# Fitting a nanobody to a charged helix on an arsenate reductase family protein

A helix that carries acidic and basic side chains close together is an awkward surface to bind: a charge that attracts one residue may repel its neighbour, and covering either displaces water. This was the problem posed by the target, an arsenate reductase family protein from Undibacterium. All structures and binding effects here were predicted by computation, and none was measured in an experiment.

Target sequence: MTITIYHNPRCSKSRETLALAEAIASNQQRQLIVVEYLKQPLNEDELRHLWQQTGESLDAFVRTSEEEFATNNLSLADADKVFSAMAVAPKLMQRPVVVVDGRAVICRPPEKIHSLFAEAV

Starting nanobody: QVQLQESGGGSVQAGGSLRLSCVASGSIGRFFSADWYRQAPGKQRELVAGITSSGRTVYGDFVKGRFTISRDNAKNTVYLQMDSLKPEDTAVYYCAAIYELPSGKFKTYWGHGTQVTVSS

Predicted starting complex, target first:
Amino acid sequence: MTITIYHNPRCSKSRETLALAEAIASNQQRQLIVVEYLKQPLNEDELRHLWQQTGESLDAFVRTSEEEFATNNLSLADADKVFSAMAVAPKLMQRPVVVVDGRAVICRPPEKIHSLFAEAV
Amino acid sequence: QVQLQESGGGSVQAGGSLRLSCVASGSIGRFFSADWYRQAPGKQRELVAGITSSGRTVYGDFVKGRFTISRDNAKNTVYLQMDSLKPEDTAVYYCAAIYELPSGKFKTYWGHGTQVTVSS
Repeated sequence: MTITIYHNPRCSKSRETLALAEAIASNQQRQLIVVEYLKQPLNEDELRHLWQQTGESLDAFVRTSEEEFATNNLSLADADKVFSAMAVAPKLMQRPVVVVDGRAVICRPPEKIHSLFAEAV
Repeated sequence: QVQLQESGGGSVQAGGSLRLSCVASGSIGRFFSADWYRQAPGKQRELVAGITSSGRTVYGDFVKGRFTISRDNAKNTVYLQMDSLKPEDTAVYYCAAIYELPSGKFKTYWGHGTQVTVSS
């Protein structure tokens, strides 16, 4: 139905994924929603919900190499603290993230977007 | 456990206004977000507006400032104020809401829809 992409224009993988999402939306006549999460940060609840939709471990969803991870003394063992910090330091979130029909994929590499449209078995 | 009921639909002439309501009832978890969708015959369902528990909103491009989503937390009600209505706004409008259950999981609930008809 709707394709949503959490997008960072300064990230090459995010730009490539957006191009793929635009093509899919056009070909399938789907509505595309682009969220620039650095300008419109997600709150703690929204981040936890998005993470749950990915089905990934927390280490895939968090950019642990970012300065804010260390300066906030974060640990992957404390998910609540990670989401609280990410709400105020959105650069901590891995990108891009694409959501379709309640399922999300971290599109690294960008081609993983296609798994949201794979044939159900 | 949660039931959503839309109301406020009906017929109006182009340029008119309607206010849709979506009331949530039942064993309600913690409100996370709500959306209004619409579907016209032969078309795909499309997002009209969404609102989160923090008040953050999103609108479909076709809205162009004509509609406003809001929520009354005390009444568990989400509203869609529709102004400057056009014949192309004619559709069934559906409420969908996401609640966080006590388990920490999020669940989506759908209403049954309310018809909006805009005559030229």

Residues were numbered sequentially along each chain, not by an antibody scheme. The nanobody's CDR loops met target helix residues D45, E46, R48, H49 and Q52, while its framework reached target M1 and Q31. Each trial mutated the best design so far, called the template, and was compared with it.

## Trial 1: G104K+F106G

In the binder's CDR3, G104 made a backbone hydrogen bond to target Q52, and F106 lay against target R48, H49 and Q52. Predicted affinity fell with G104K+F106G. The model found no reliable placement for the variant. Losing the ring or the flexible glycine at 104 could have been responsible, but the trial did not separate them.

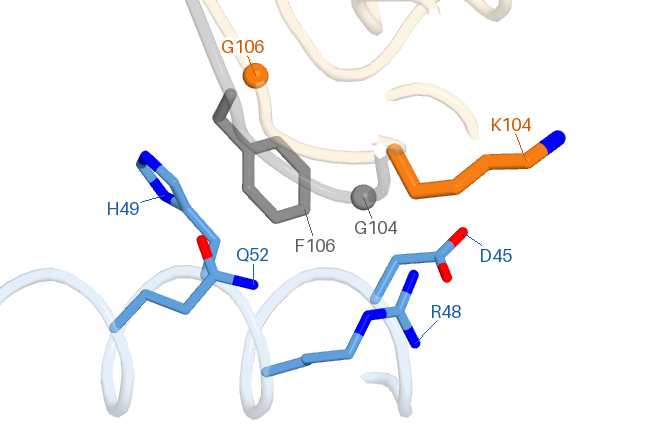
G104K+F106G laid onto the template's pose, with old side chains in gray, new ones in orange and target D45, R48, H49 and Q52 in blue. Here and below, any dashes link polar atoms that lie close in one sampled model; the description keeps to bonds found in a majority of the models.

## Trial 2: F106Y

This mutation added a hydroxyl to the binder ring resting on target R48, H49 and Q52. By the model, the variant was less likely to bind, and its position was uncertain. The hydroxyl may have lacked room or a hydrogen-bond partner.

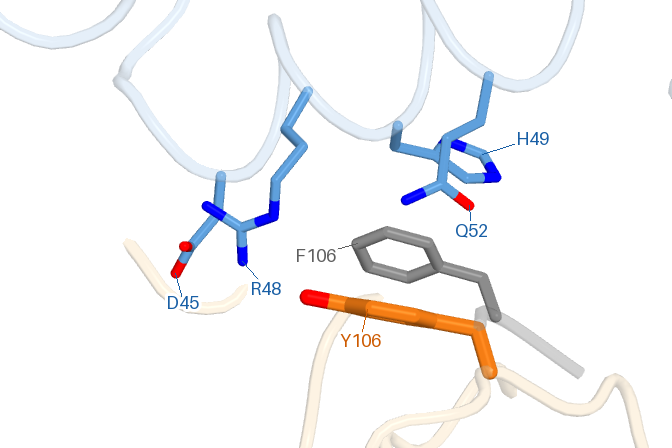
F106Y laid onto the template's pose beside target D45, R48, H49 and Q52.

## Trial 3: R30S

Binder R30, in CDR1, formed a salt bridge with target D45 while sitting near the similarly charged target R48. Serine lowered predicted affinity and left no dependable pose. The attraction to D45 had probably outweighed any repulsion from R48.

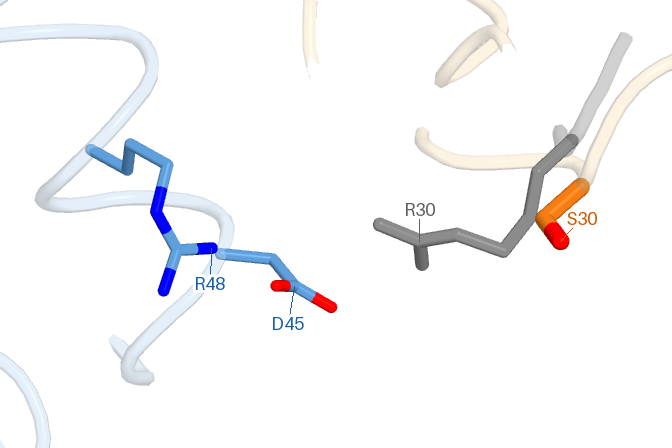
R30S with target D45 and R48.

## Trial 4: F32L

The ring of binder F32, also in CDR1, covered target D45, E46 and H49. With leucine, predicted affinity rose sharply, and this variant became the template.

L32 touched the same residues. In CDR2, S53 gained a hydrogen bond to target N43, while S54 settled against N43 and hydrogen-bonded to target E46. Binder E100 was no longer close to target D45, and binder F106 lost contact with target Q52. The smaller, branched side chain may have let CDR2 seat better at the start of the helix.

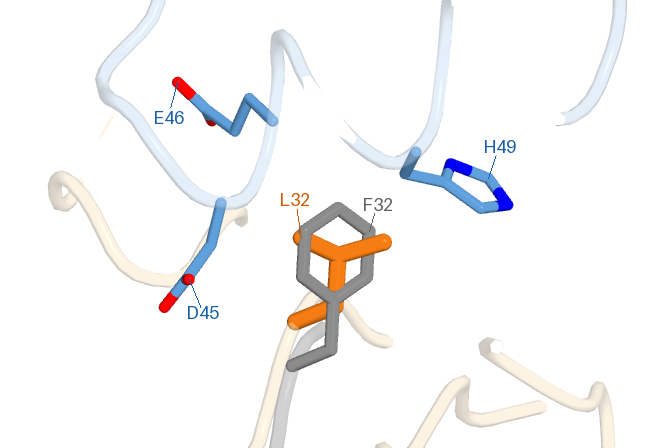
F32L against target D45, E46 and H49.

## Trial 5: S53N

Binder S53, now hydrogen-bonded to target N43, was changed to asparagine. The model judged the variant more likely to bind, so the mutation joined F32L in the template.

N53 hydrogen-bonded to both target N43 and D45, plausibly because an amide reaches farther and has separate donor and acceptor groups. Framework Q44 gained a hydrogen bond to the backbone of target Q28, binder F106 regained target Q52, and binder E100 again approached target D45. Binder S54 lost its packing with target N43 and its bond to E46, and framework L47 parted from target T2.

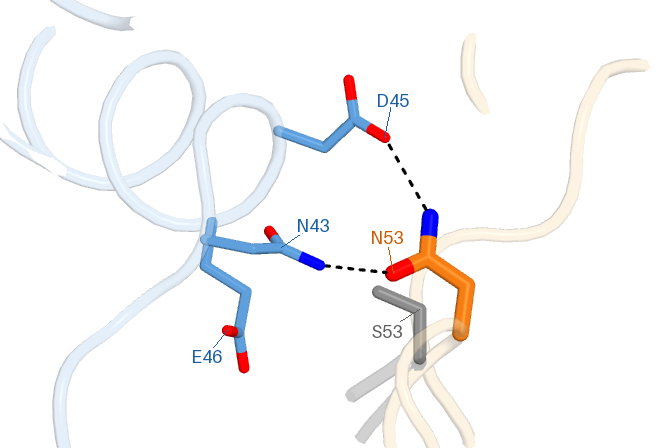
S53N with target N43, D45 and E46.

## Trial 6: F106R

Arginine replaced the binder ring that spanned target R48, H49 and Q52. Predicted affinity fell steeply, and no convincing complex emerged. A flexible cation beside target R48 was probably a poor substitute for a flat, neutral surface.

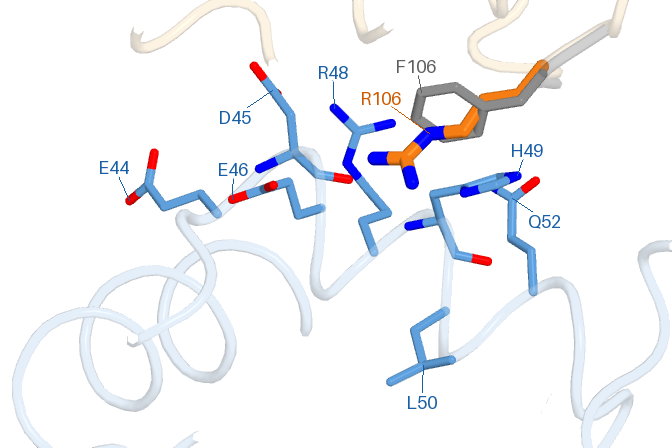
F106R laid onto the template's pose among target residues including R48, H49 and Q52.

## Trial 7: E100Y

Binder E100, in CDR3, made a salt bridge with target R48 but also lay near the acidic target D45. Tyrosine made the design far less likely to bind, by the model, which could not place it reliably. The salt bridge seemed to matter more than relief from the nearby like charge, although the added bulk may also have hurt.

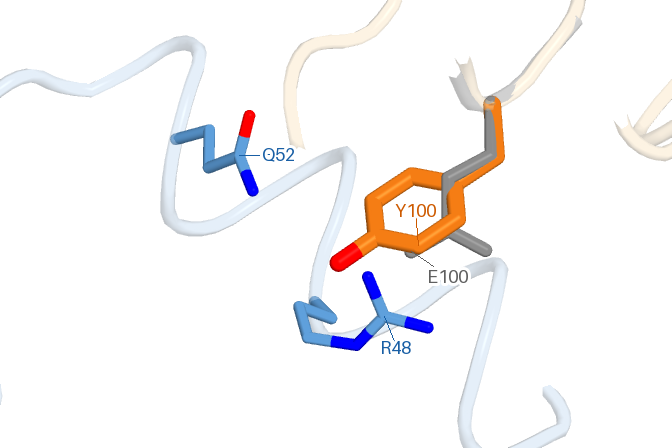
E100Y laid onto the template's pose near target R48 and Q52.

## Trial 8: F106Y

Tyrosine again replaced binder F106 over target R48, H49 and Q52, now in the template carrying F32L+S53N. The fall in predicted affinity was large, and the pose was unresolved. The changes in the other loops had apparently not made the hydroxyl acceptable.

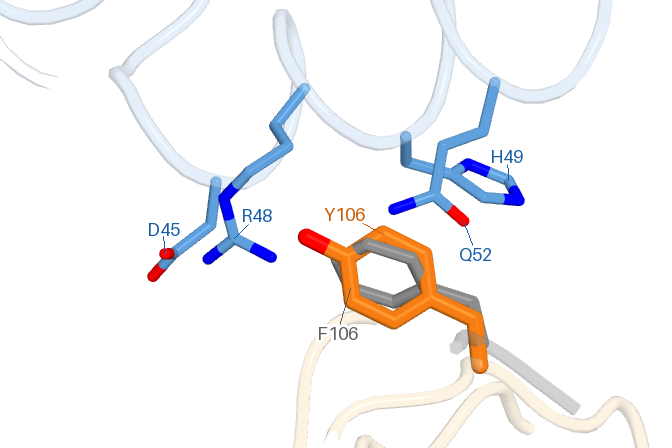
F106Y laid onto the template's pose with target D45, R48, H49 and Q52.

## Trial 9: G104L

Binder G104, whose backbone bonded to target Q52, was changed to leucine. Predicted affinity dropped a long way, with no trustworthy pose to inspect. Glycine permits backbone angles that other residues disfavor, and CDR3 may have needed them here.

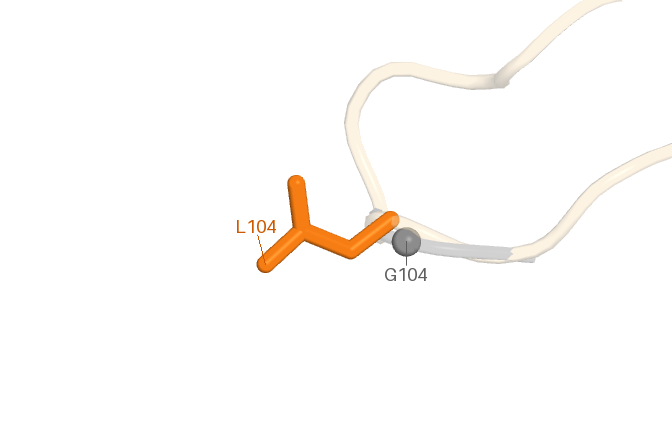
G104L, with no target residue near enough to be drawn.

## Trial 10: L32M

Binder L32 sat against target D45, E46 and H49. With methionine there, the model found binding much less likely and could not settle on an arrangement. Since leucine had also outperformed phenylalanine, its compact, branched shape probably mattered beyond hydrophobicity alone.

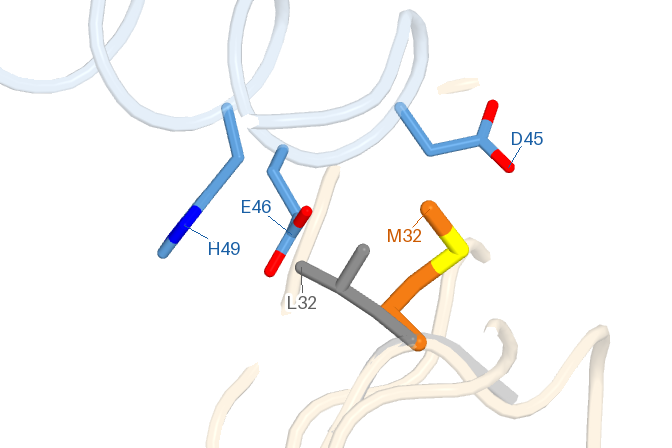
L32M laid onto the template's pose at target D45, E46 and H49.

## Trial 11: R30K+S54G

Binder R30 still paired with target D45 near R48, while binder S54 only grazed target N43 and E46. Predicted affinity rose with R30K+S54G, and both mutations entered the template.

K30 kept the salt bridge and remained near target R48. G54 brushed target N43, and binder T52 lost its hydrogen bond to target E46. These contacts did not explain the gain, and neither mutation could be credited alone.

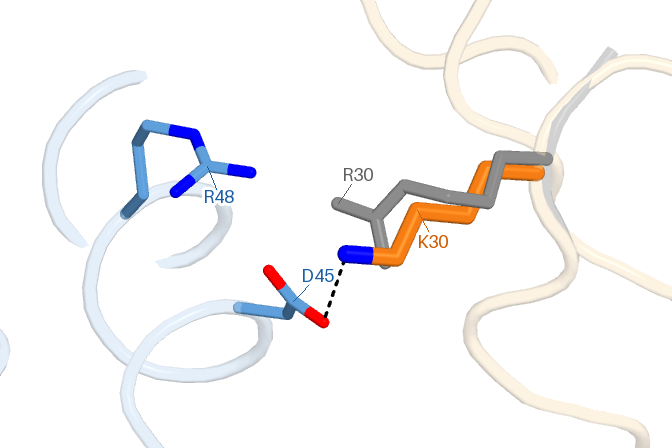
R30K with target D45 and R48.

## Trial 12: Y59R

Binder Y59, in CDR2, had only marginal contact with target I33. Arginine brought a large fall in predicted affinity and left the binding mode uncertain. So light a contact hardly accounted for this, though the ring may have helped support the nanobody's own structure.

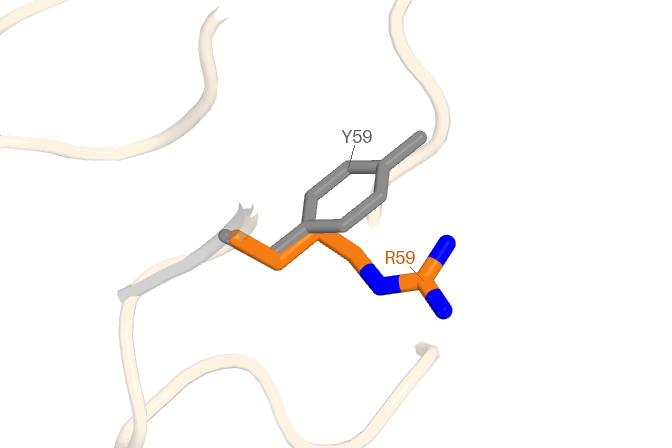
Y59R laid onto the template's pose, with no target residue close enough to show.

## Trial 13: G54T

Threonine replaced binder G54, which lay just within reach of target N43. The variant was far less likely to bind, by the model. The pose shifted, T54 found no consistent target partner, and binder R56 lost its packing against target Q40. A β-branched residue may have distorted the CDR2 turn.

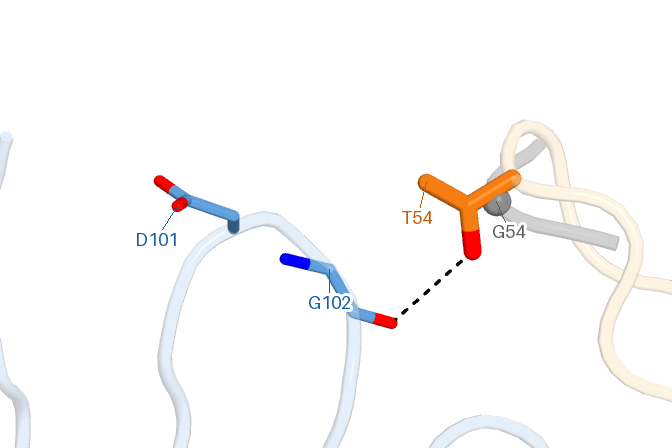
G54T with the old binder laid onto the new pose, near target D101 and G102.

## Trial 14: G104I

Binder G104, still bonded through its backbone to target Q52, became isoleucine. Predicted affinity fell heavily. I104 only skimmed Q52, without the hydrogen bond, and binder E100 lost its salt bridge to target R48. As with leucine, and possibly lysine, a bulky side chain appeared to disturb the shape of CDR3.

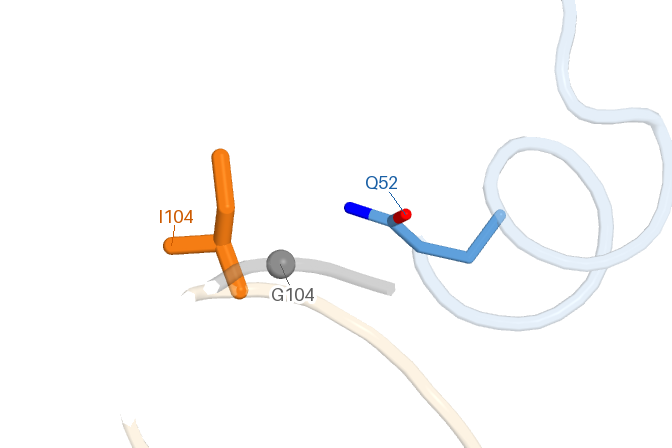
G104I with the old binder laid onto the new pose, beside target Q52.

## Trial 15: G54R

Binder G54, at the edge of target N43, was changed to arginine. The model rated binding much less likely and gave no reliable pose. Taken with threonine, this suggested that the turn favored a very small residue, even with acidic target side chains nearby.

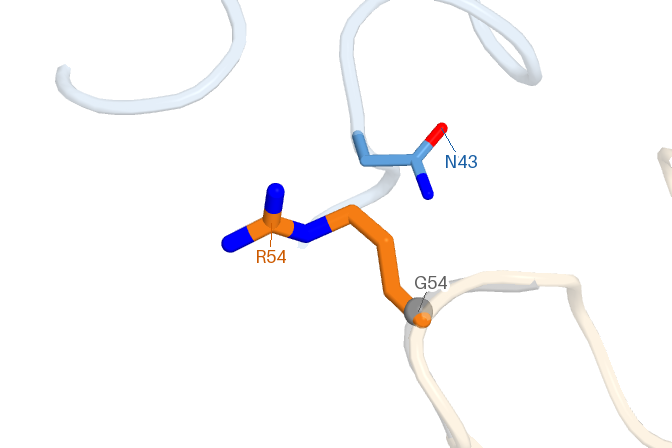
G54R laid onto the template's pose near target N43.

## What this target wanted from a binder

The best design came from trial 11 and carried R30K+F32L+S53N+S54G. Its predicted affinity was far above that of the starting nanobody, and its interface was modelled with confidence.

Final nanobody: QVQLQESGGGSVQAGGSLRLSCVASGSIGKFLSADWYRQAPGKQRELVAGITNGGRTVYGDFVKGRFTISRDNAKNTVYLQMDSLKPEDTAVYYCAAIYELPSGKFKTYWGHGTQVTVSS

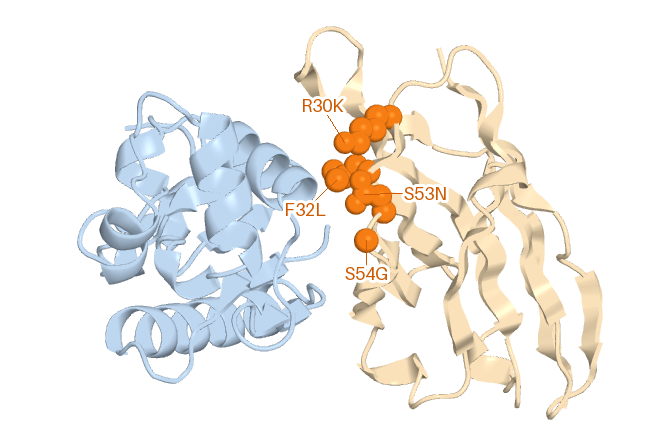
The whole final complex, with the target in pale blue, the binder in pale orange and side chains that differ from the start as orange spheres.

The predictions favored an opposite charge for each charged residue on the contacted helix face: binder K30 for target D45, binder E100 for target R48, and binder R56, which was never mutated, for target E46. Alongside these pairs they favored closely fitted nonpolar side chains, with leucine at binder position 32 over target D45, E46 and H49, and phenylalanine at 106 over target R48, H49 and Q52.

At the edges, they favored asparagine at binder position 53 to bridge target N43 and D45, and glycine at 104 for the backbone bond to target Q52. Binder position 54 did best when small, although glycine was only introduced together with R30K. Framework Q44, R45 and L47 added contacts with target Q28, M1, Q31 and I33, whose importance went untested.

By the model, the changes to avoid in the binder were removing the charge at 30 or 100, placing methionine or phenylalanine at 32, adding polarity at 106, adding bulk at 54 or 104, and replacing Y59 with arginine.